Student: Our target is the FecR C-terminal domain-containing protein from Bacteroidota.
Target sequence: MPEPMALPTGQPQTLVFDHTPVVAVFKKLEAAYGIVINYDVDLLTGCELTAEFGSESLFEKLDLICRATESHYEVIDAQIVIYSKGCR
Starting nanobody, numbered straight along the chain: QVQLVESGGGLVQPGGSLRLSCAASGIEDDDDPDGWYRQAPGKQRELVARSHPFGENEYADSVKGRFTISRDNDKSTVYLQMNSLKPEDTAVYYCNIHRFNRPRFTIDTSWGQGTQVTVSS

Here is the predicted structure of the unmutated complex.
């Protein structure tokens, strides 16, 4: 059972992605913000992202990434859960 | 090509109000809600307000209850109504727009040139 944890306040961090696999994008966010993101790797295989984030908060970054990949996210037990249609 | 023009900044006394406008041109169909950010000298640019087409608007804690973002989609314009202004609101205010190329999974962000807001006696 994952421990409940408070998500960070969404402080801005600069992140640049160039044809970056979305799985790697989410791993970068986990490291940068100290959060847990859950997703189906098989659905996200082949999804890439090209974006430069500067002033956007964590949640704005998540919203933008999800909109770019026709996905959505929910916060469940202080974790981010990604629901995607896949990129194939 | 997308162009963003901010207007409505100026000098105002504490407690006063200003209304910022951001007019966008060159916009395509998949354009997303615009946001307002600000940057004071020597500080990082921070989110002030973000309009969300499918959810509630977002506001920085420091401006909740005082600032209101709104939009006029017919004019491709987003507004920031700023009430009860404080000296700490002094900054250059920028609007932005995010554009999506979903087949290539690309997010392009465009920024305006900024409009100065100064709150002082």
């Amino acid at each position: 059972m994952p421990e409940p944890m408070a998500l960070p306040t969404g402080q801005p961090q600069t992140l640049v992605f160039d044809h970056t696999p979305v799985v790697a994008v989410f791993k970068k966010l986990e490291a940068a913000y100290g959060i847990v993101i859950n997703y189906d790797v098989d659905l996200l295989t082949g999804c890439e992202l090209t974006a430069e984030f500067g002033s956007e908060s964590l949640f704005e970054k998540l919203d933008l990434i999800c909109r770019a990949t026709e996905s959505h996210y929910e916060v469940i037990d202080a974790q981010i859960v990604i629901y995607s249609k896949g990129c194939r | 090509q997308v162009q963003l023009v901010e207007s409505g900044g100026g000098l105002v006394q504490p407690g006063g109000s200003l209304r910022l406008s951001c007019a966008a041109s060159g916009i395509e169909d998949d354009d997303d809600p615009d946001g307002w950010y600000r940057q004071a000298p020597g500080k990082q640019r921070e989110l002030v307000a973000r309009s969300h087409p499918f959810g509630e608007n977002e506001y920085a804690d420091s401006v909740k209850g005082r600032f209101t973002i709104s939009r006029d989609n017919d004019k491709s314009t987003v507004y920031l109504q700023m009430n009860s202004l404080k000296p700490e609101d002094t900054a250059v205010y920028y609007c932005n727009i995010h554009r999506f190329n979903r087949p290539r999974f690309t997010i392009d962000t465009s920024w305006g040139q900024g409009t100065q807001v100064t709150v002082s006696s």
Every structure here, and every effect on binding, is calculated from models and not measured in a lab. The first variant carries three mutations: P to F at position 33 in CDR1, plus F to R at position 105 and T to K at position 106 in CDR3. What happens?

Tutor: Computed binding goes down, so the starting design remains the current lead. In that design, the binder's F105 lies against the target's E48, T69 and C87, and its backbone hydrogen-bonds with the backbone of the target's T50. T106 rests on T50 too, while P33 has no steady contact. With the mutations, the model can't place the nanobody on the target with confidence, so there are no new contacts to read. Nothing in the old ones says which mutation is to blame.

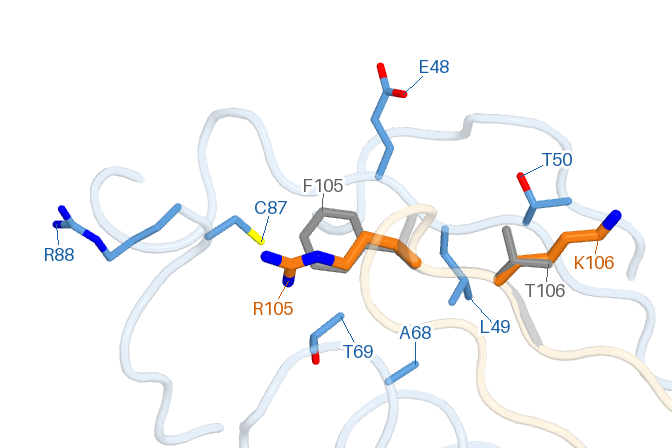
Close-up of F to R at position 105 and T to K at position 106, old side chains gray and new ones orange, with the target's E48, T50, T69 and C87 among the residues in blue. Here and below, any dashes link polar atoms that lie close in one sampled model; the discussion ignores those that don't recur across predictions.

Student: Next, three mutations within CDR3: F to M at position 100, F to P at position 105 and T to S at position 106.

Tutor: This variant also sends computed binding down, and the current lead stays. The binder's F100 normally covers the target's L64, R67 and A68, next to the contacts that F105 and T106 make. Again the modelled placement is too uncertain to read. One likely factor is proline at 105: it is poorly suited to backbone hydrogen bonding, and this position pairs with the target's T50 through its backbone. The three changes came together, though, so that stays a guess.

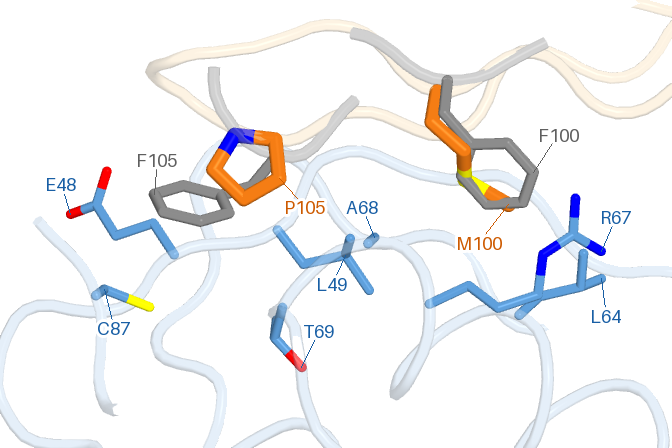
Close-up of F to M at position 100 and F to P at position 105, with the target's E48, L64, R67, A68 and C87 among the residues drawn.

Student: What about a single mutation, F to I at position 100?

Tutor: Computed binding barely moves, and the current lead is kept as it is. The binder's I100 still rests on the target's R67 and A68 but loses the contact F100 had with L64. Both side chains are greasy, which probably explains why the smaller one serves about as well.

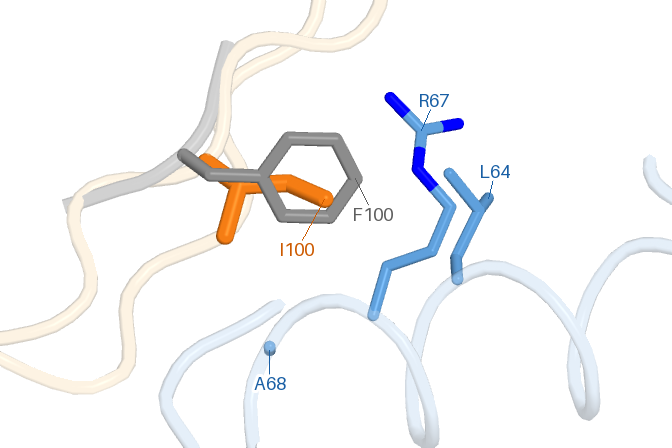
Close-up of F to I at position 100, with the target's L64, R67 and A68.

Student: Now D to H at position 32 in CDR1, with H to F at position 98 and R to K at position 102 in CDR3.

Tutor: Down again, so the current lead doesn't change. Before the mutations, the binder's H98 hydrogen-bonds to the target's E56 and touches L64, and the R102 side chain hydrogen-bonds to the backbone of R67. D32 has no steady contact. Afterwards the model offers no reliable placement. Phenylalanine can't replace histidine's hydrogen bond to E56, which may contribute, but the trio can't be untangled.

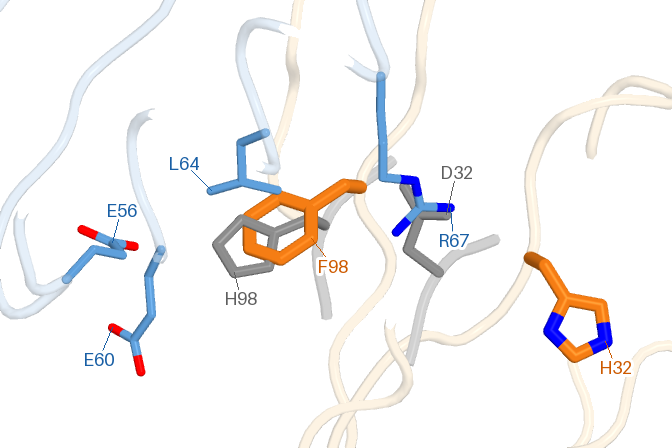
Close-up of D to H at position 32 and H to F at position 98, with the target's E56, E60, L64 and R67.

Student: Then a CDR3 variant with F to I at position 100, F to R at position 105 and T to K at position 106.

Tutor: Computed binding goes up, and this becomes the current lead, with all three mutations carried forward. The listed contacts hardly differ: R105 stays against the target's E48, T69 and C87 and keeps its backbone pairing with T50, K106 still rests on T50, and I100 touches R67 and A68. A positive arginine beside the acidic E48 probably suits the site better than phenylalanine. Since I100 alone made no real difference, the gain seems to need R105 and K106, though which of them matters, or whether I100 helps them, is open. The same pair did badly alongside F33.

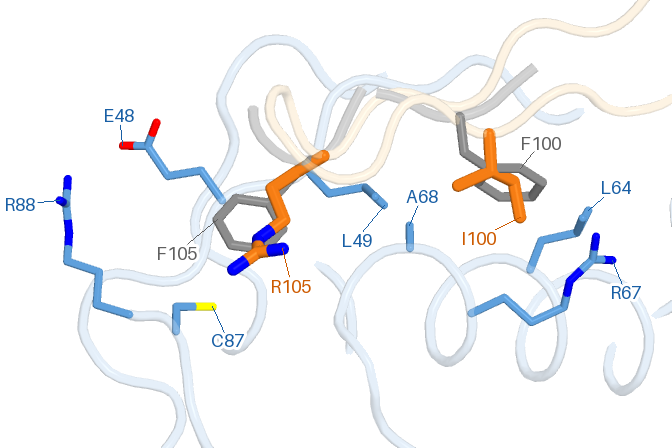
Close-up of F to I at position 100 and F to R at position 105, with the target's E48, L64, R67, A68 and C87 among the residues drawn.

Student: On that lead, try three CDR2 mutations: H to D at position 52, F to D at position 54 and E to K at position 58.

Tutor: Up once more, and all three mutations join the current lead. The binder's H52 had only brushed the target's D63, and F54 had no steady contact. As aspartates, both form salt bridges with the target's R67. K58 gives up the hydrogen bond E58 had with S57 and gains nothing steady in return. Elsewhere, P33 now rests on L64 and R67, and L47 on E60. Placing negative charge near the positive R67 is the likeliest reason, but the three mutations aren't separated.

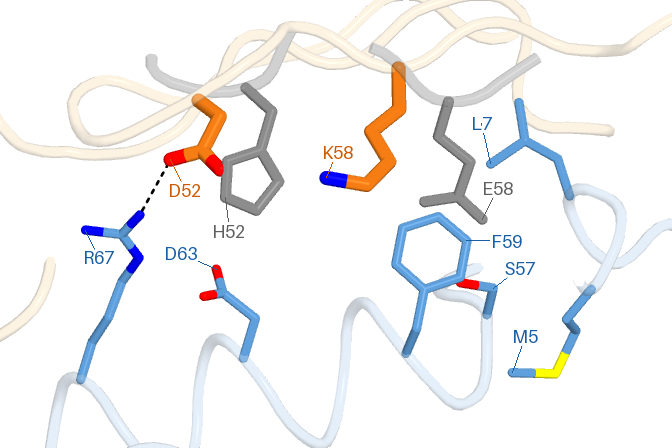
Close-up of H to D at position 52 and E to K at position 58, with the target's S57, D63 and R67 among the residues drawn.

Student: Next, P to Y at position 33 in CDR1, P to Y at position 53 in CDR2 and I to L at position 107 in CDR3.

Tutor: Computed binding goes down a long way, so the current lead stands. Oddly, two positions gain contacts: Y33 adds a hydrogen bond to the target's D63, and Y53 settles on R67, which P53 only grazed. At 107, the isoleucine had filled a greasy patch made by the target's L49, A51, F53, L64 and A68. Leucine keeps the backbone pairing with T50 but loses touch with L49 and A68. That poorer fit may be the cost, though the variant doesn't prove it.

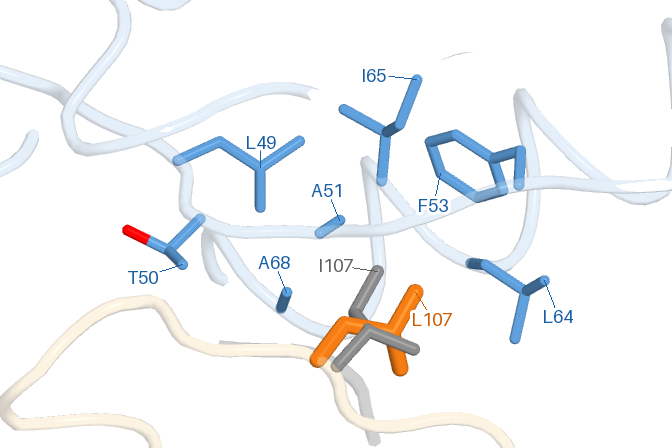
Close-up of I to L at position 107, with the target's L49, A51, F53, L64 and A68 among the residues drawn.

Student: How about Y to W at position 59, at the end of CDR2?

Tutor: Computed binding stays about level, and the current lead is unchanged. Neither the tyrosine nor the tryptophan has a steady contact with the target, which fits the flat result. Small shifts appear elsewhere: the binder's D52 comes close to the target's D63, a like-charge clash, while the R105 side chain hydrogen-bonds to the backbone of A68.

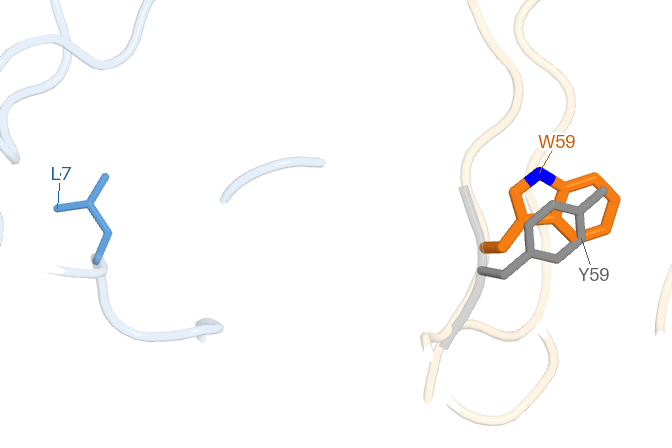
Close-up of Y to W at position 59, with the target's L7.

Student: Now D to I at position 31 in CDR1, R to F at position 50 in CDR2 and I to V at position 107 in CDR3.

Tutor: A large drop in computed binding, and the current lead holds. The binder's R50 had formed salt bridges with the target's E60 and D63, D31 had brushed R67, and I107 had filled the greasy patch. The model loses confidence in where the nanobody sits. Phenylalanine has no charge to offer those two acids, a plausible reason, but valine at 107 changed at the same time.

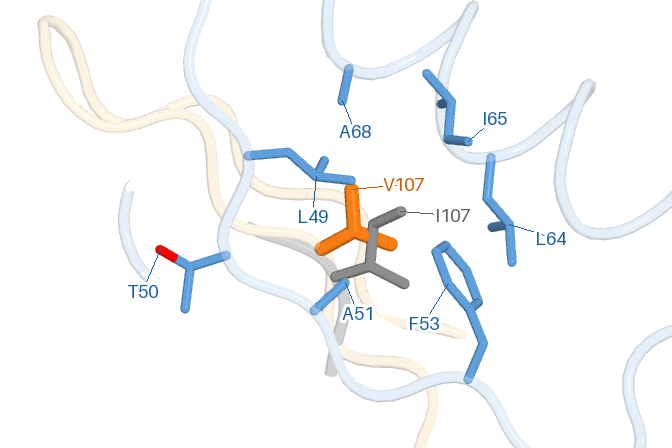
Close-up of I to V at position 107, with the target's L49, A51, F53, L64 and A68 among the residues drawn.

Student: And D to Q at position 54 in CDR2, with R to F at position 105 and I to T at position 107 in CDR3?

Tutor: Computed binding falls sharply here too; the current lead remains. Lost from view are D54's salt bridge with the target's R67, R105's contacts with E48 and C87, and I107's greasy ones, because no dependable placement comes out. Threonine is more polar than isoleucine and so probably a poor match for that patch, yet any of the three could be responsible.

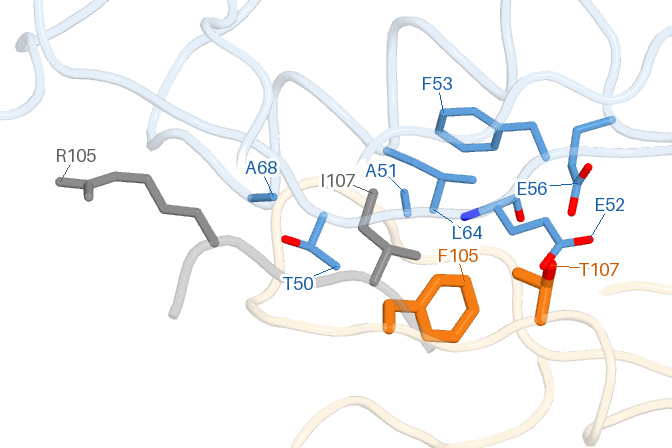
Close-up of R to F at position 105 and I to T at position 107, laid onto the earlier design's pose, with the target's T50, A51, F53, L64 and A68 among the residues drawn.

Student: Take P to V at position 53 and K to R at position 58 in CDR2, plus I to L at position 107 in CDR3.

Tutor: Far lower computed binding, so nothing is carried forward. In the current lead, the binder's P53 only skims the target's R67 and K58 has no steady contact, so I107 is the one with most to lose. Leucine is as greasy as isoleucine but shaped differently, which may matter in a close fit. The modelled placement is too doubtful to check that.

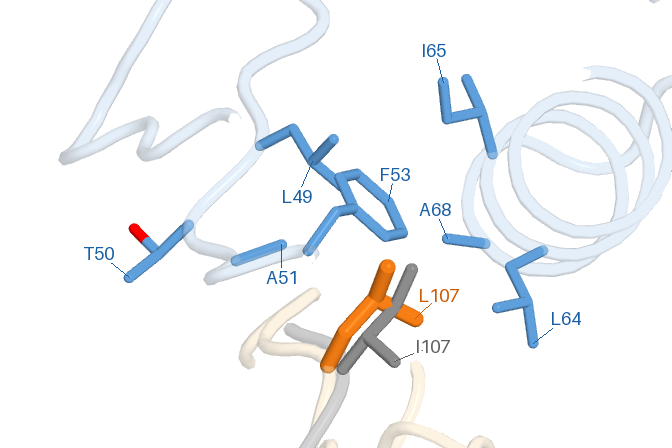
Close-up of I to L at position 107, with the target's L49, A51, F53, L64 and A68 among the residues drawn.

Student: Three more in CDR3: H to K at position 98, R to Y at position 102 and T to H at position 109.

Tutor: Computed binding drops steeply, and the current lead stays. The binder's H98 hydrogen-bonds to the target's E56 and touches L64, R102 reaches the backbone of R67 with its side chain, and T109 lightly meets E52 and E56. The contacts don't explain the size of the loss: a positive lysine near the acidic E56 might even look favorable. No trustworthy placement is left to settle it.

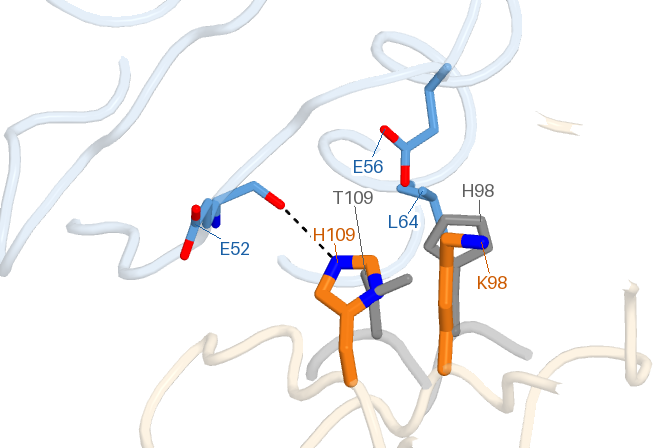
Close-up of H to K at position 98 and T to H at position 109, with the target's E52, E56 and L64.

Student: A single mutation next: I to P at position 100 in CDR3.

Tutor: Computed binding goes down by a large margin, and the current lead keeps its isoleucine. This time one mutation carries the whole effect. The binder's I100 rests on the target's R67 and A68; with proline, the model no longer settles on a placement. Proline stiffens the backbone, so it may spoil the loop shape that brings CDR3 to the target.

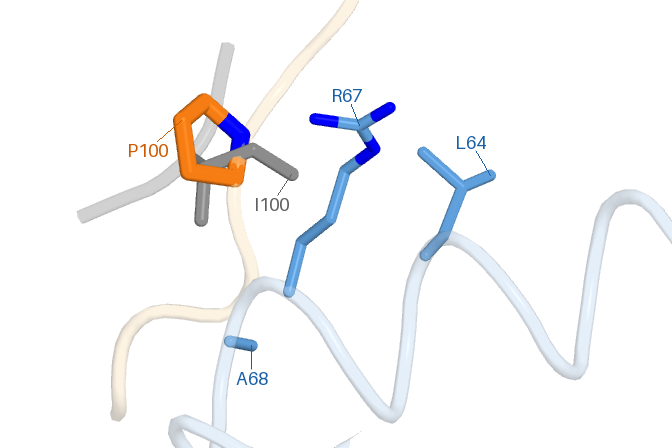
Close-up of I to P at position 100, laid onto the earlier design's pose, with the target's L64, R67 and A68.

Student: Then H to F at position 98, I to L at position 107 and T to F at position 109, all in CDR3.

Tutor: Another large fall in computed binding leaves the current lead in place. As before, phenylalanine at 98 can't supply the hydrogen bond that the histidine makes to the target's E56. Leucine again replaces the isoleucine that fills the patch around L49, A51, F53, L64 and A68. Either could hurt, and with the placement uncertain, the model can't say how the loss divides.

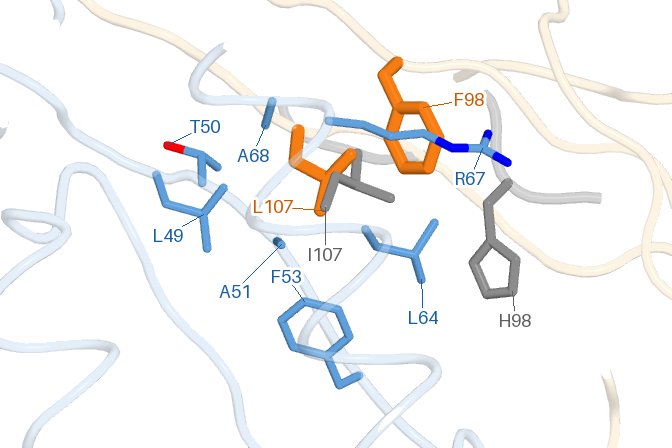
Close-up of H to F at position 98 and I to L at position 107, with the target's L49, A51, F53, L64 and A68 among the residues drawn.

Student: What do D to E at position 52 in CDR2, I to L at position 100 and R to N at position 102 in CDR3 do?

Tutor: They take computed binding far down, and the current lead is kept. Here the new contacts can be read. The binder's E52 loses the salt bridge with the target's R67 and sits near the acidic D63 instead, where like charges repel. L100 keeps R67 but not A68, and N102 merely grazes R67 and A68. D54's salt bridge with R67 and P33's contacts with L64 and R67 vanish as well. Weaker charge pairing around R67 is the likely theme, with no single culprit.

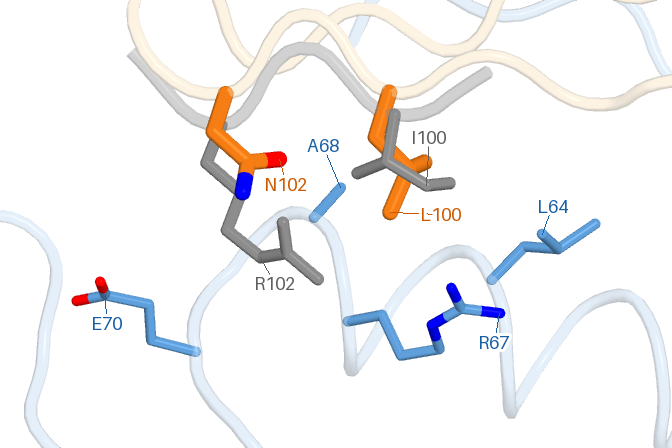
Close-up of I to L at position 100 and R to N at position 102, with the target's L64, R67, A68 and E70.

Student: Another single mutation: K to P at position 106 in CDR3.

Tutor: Computed binding drops heavily, so K106 stays in the current lead. The lysine rests on the target's T50, between two binder residues, R105 and I107, that pair with T50 through their backbones. A stiff proline between them probably disturbs that stretch. The model finds no firm placement for the variant.

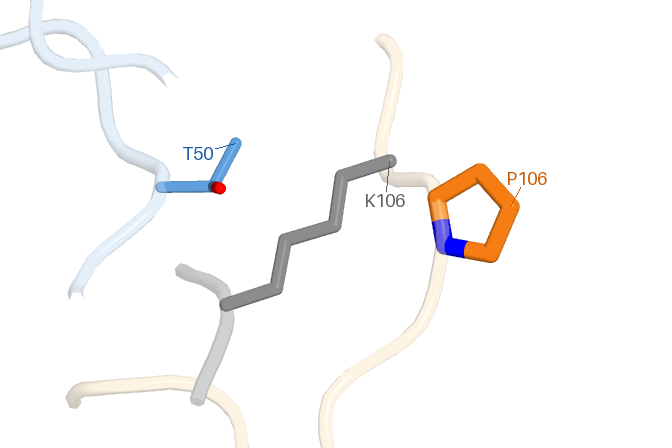
Close-up of K to P at position 106, laid onto the earlier design's pose, with the target's T50.

Student: Now Y to N at position 59 in CDR2, with I to W at position 107 and T to N at position 109 in CDR3.

Tutor: Computed binding sinks far below the current lead, which survives. Y59 touches nothing steadily and T109 only lightly meets the target's E52 and E56, whereas I107 is deep in contact with the greasy patch. Tryptophan is much larger than isoleucine and may not fit there. With the placement unresolved, that is an inference about one of three changes.

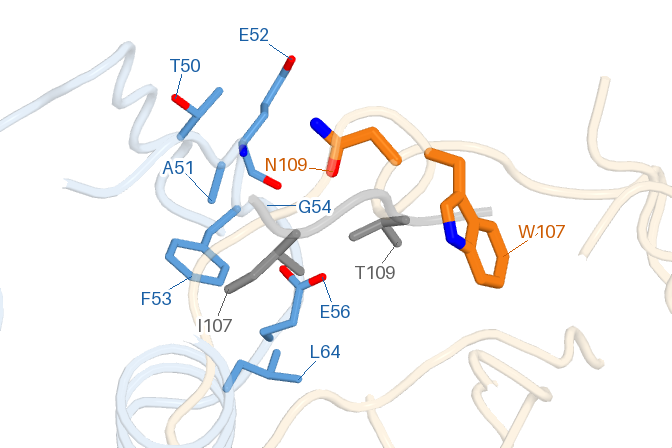
Close-up of I to W at position 107 and T to N at position 109, laid onto the earlier design's pose, with the target's A51, E52, F53, E56 and L64 among the residues drawn.

Student: Consider P to S at position 33 in CDR1, P to L at position 53 in CDR2 and K to Y at position 106 in CDR3.

Tutor: Computed binding goes down, though less drastically, and the current lead stays. L53 gains a contact with the target's R67, Y106 still rests on T50, and T109's side chain picks up a hydrogen bond to the backbone of E52. Against that, S33 barely reaches L64 and loses R67, L47 leaves E60, and R50 gives up its salt bridge with D63. Small, polar serine is probably a weak cover for L64, but the mutations aren't separated.

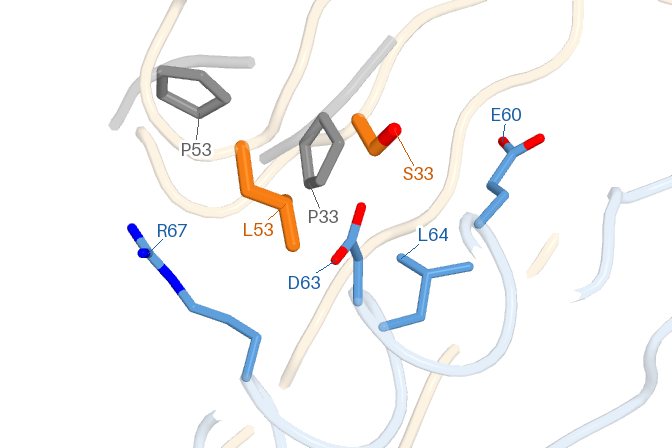
Close-up of P to S at position 33 and P to L at position 53, with the target's E60, D63, L64 and R67.

Student: And P to F at position 33 in CDR1, by itself?

Tutor: Computed binding goes up by a large margin, and F33 enters the current lead. The binder's F33 touches the same target residues as P33 did, L64 and R67, and its larger aromatic side chain probably covers them better. Charges regroup around it: D31 forms a salt bridge with R67, and K58 one with D63. R50 lets go of E60, while Y37 shifts its packing from S55 to E60. The same mutation was part of the first losing variant, but there F100 was still present and CDR2 lacked its new charges, so its value seems to depend on its surroundings.

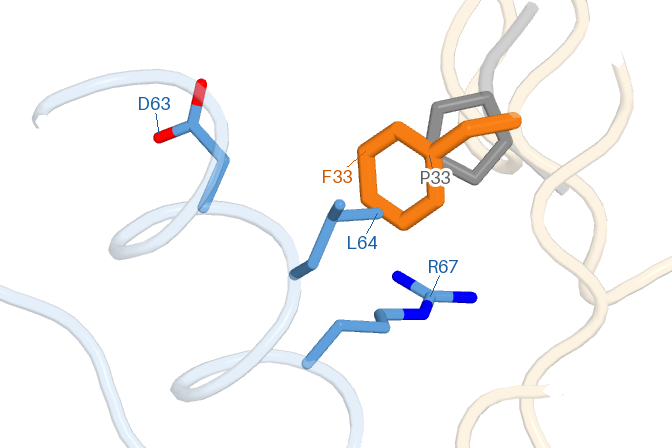
Close-up of P to F at position 33, with the target's D63, L64 and R67.

Student: Which design is the best overall, and what does it contain?

Tutor: It is this last lead, with computed binding far above the starting design and a confidently modelled interface. It carries F33, D52, D54, K58, I100, R105 and K106.
Final nanobody: QVQLVESGGGLVQPGGSLRLSCAASGIEDDDDFDGWYRQAPGKQRELVARSDPDGENKYADSVKGRFTISRDNDKSTVYLQMNSLKPEDTAVYYCNIHRINRPRRKIDTSWGQGTQVTVSS

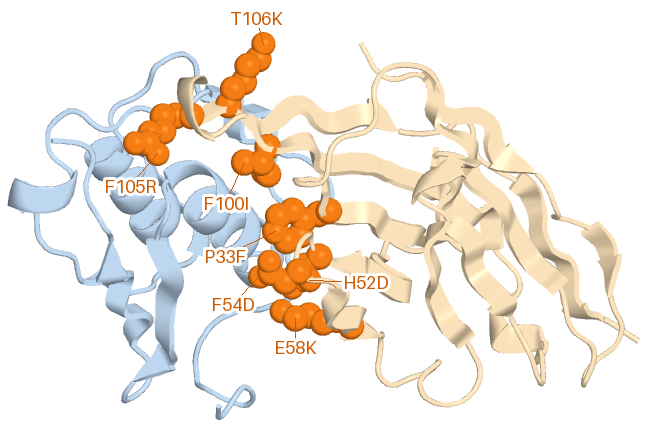
The whole final complex, target pale blue and nanobody pale orange, with the side chains that differ from the start as orange spheres.

Student: So what does this target want from a binder?

Tutor: The predictions favor a greasy anchor ringed by matched charges. The anchor is I107, against the target's L49, A51, F53, L64 and A68. Leucine, valine, threonine and tryptophan all appear there only in variants that fall far behind, always with other mutations, so keeping isoleucine is the safer choice, not a proven rule.

Over the target's helix, position 33 favors a phenylalanine on L64 and R67, at least once I100 and the charged CDR2 are in place. Position 100 needs a greasy side chain on R67 and A68: phenylalanine and isoleucine score alike in the starting design, while proline clearly fails in the later one.

For charge, the target's R67 calls for acids, supplied in the final model by D31 and D54. D52 arrived with D54, but its own salt bridge with R67 isn't among the final contacts. The target's D63 calls for bases, here R50 and K58. On the other edge, R105 sits by the acidic E48 and E70, and K106 rests on T50; they helped as part of a trio, so their separate shares are unknown.

H98, which hydrogen-bonds to E56, and R102, which lies near E70, are best left alone, since every variant changing them did worse, though never through that change alone. Position 59 has more freedom, as tryptophan there changed little.

What to avoid, then, is proline at 100 or 106, where single mutations show the harm, and, more tentatively, an acid pushed toward D63 or the loss of charges that pair with R67, D63 and E60.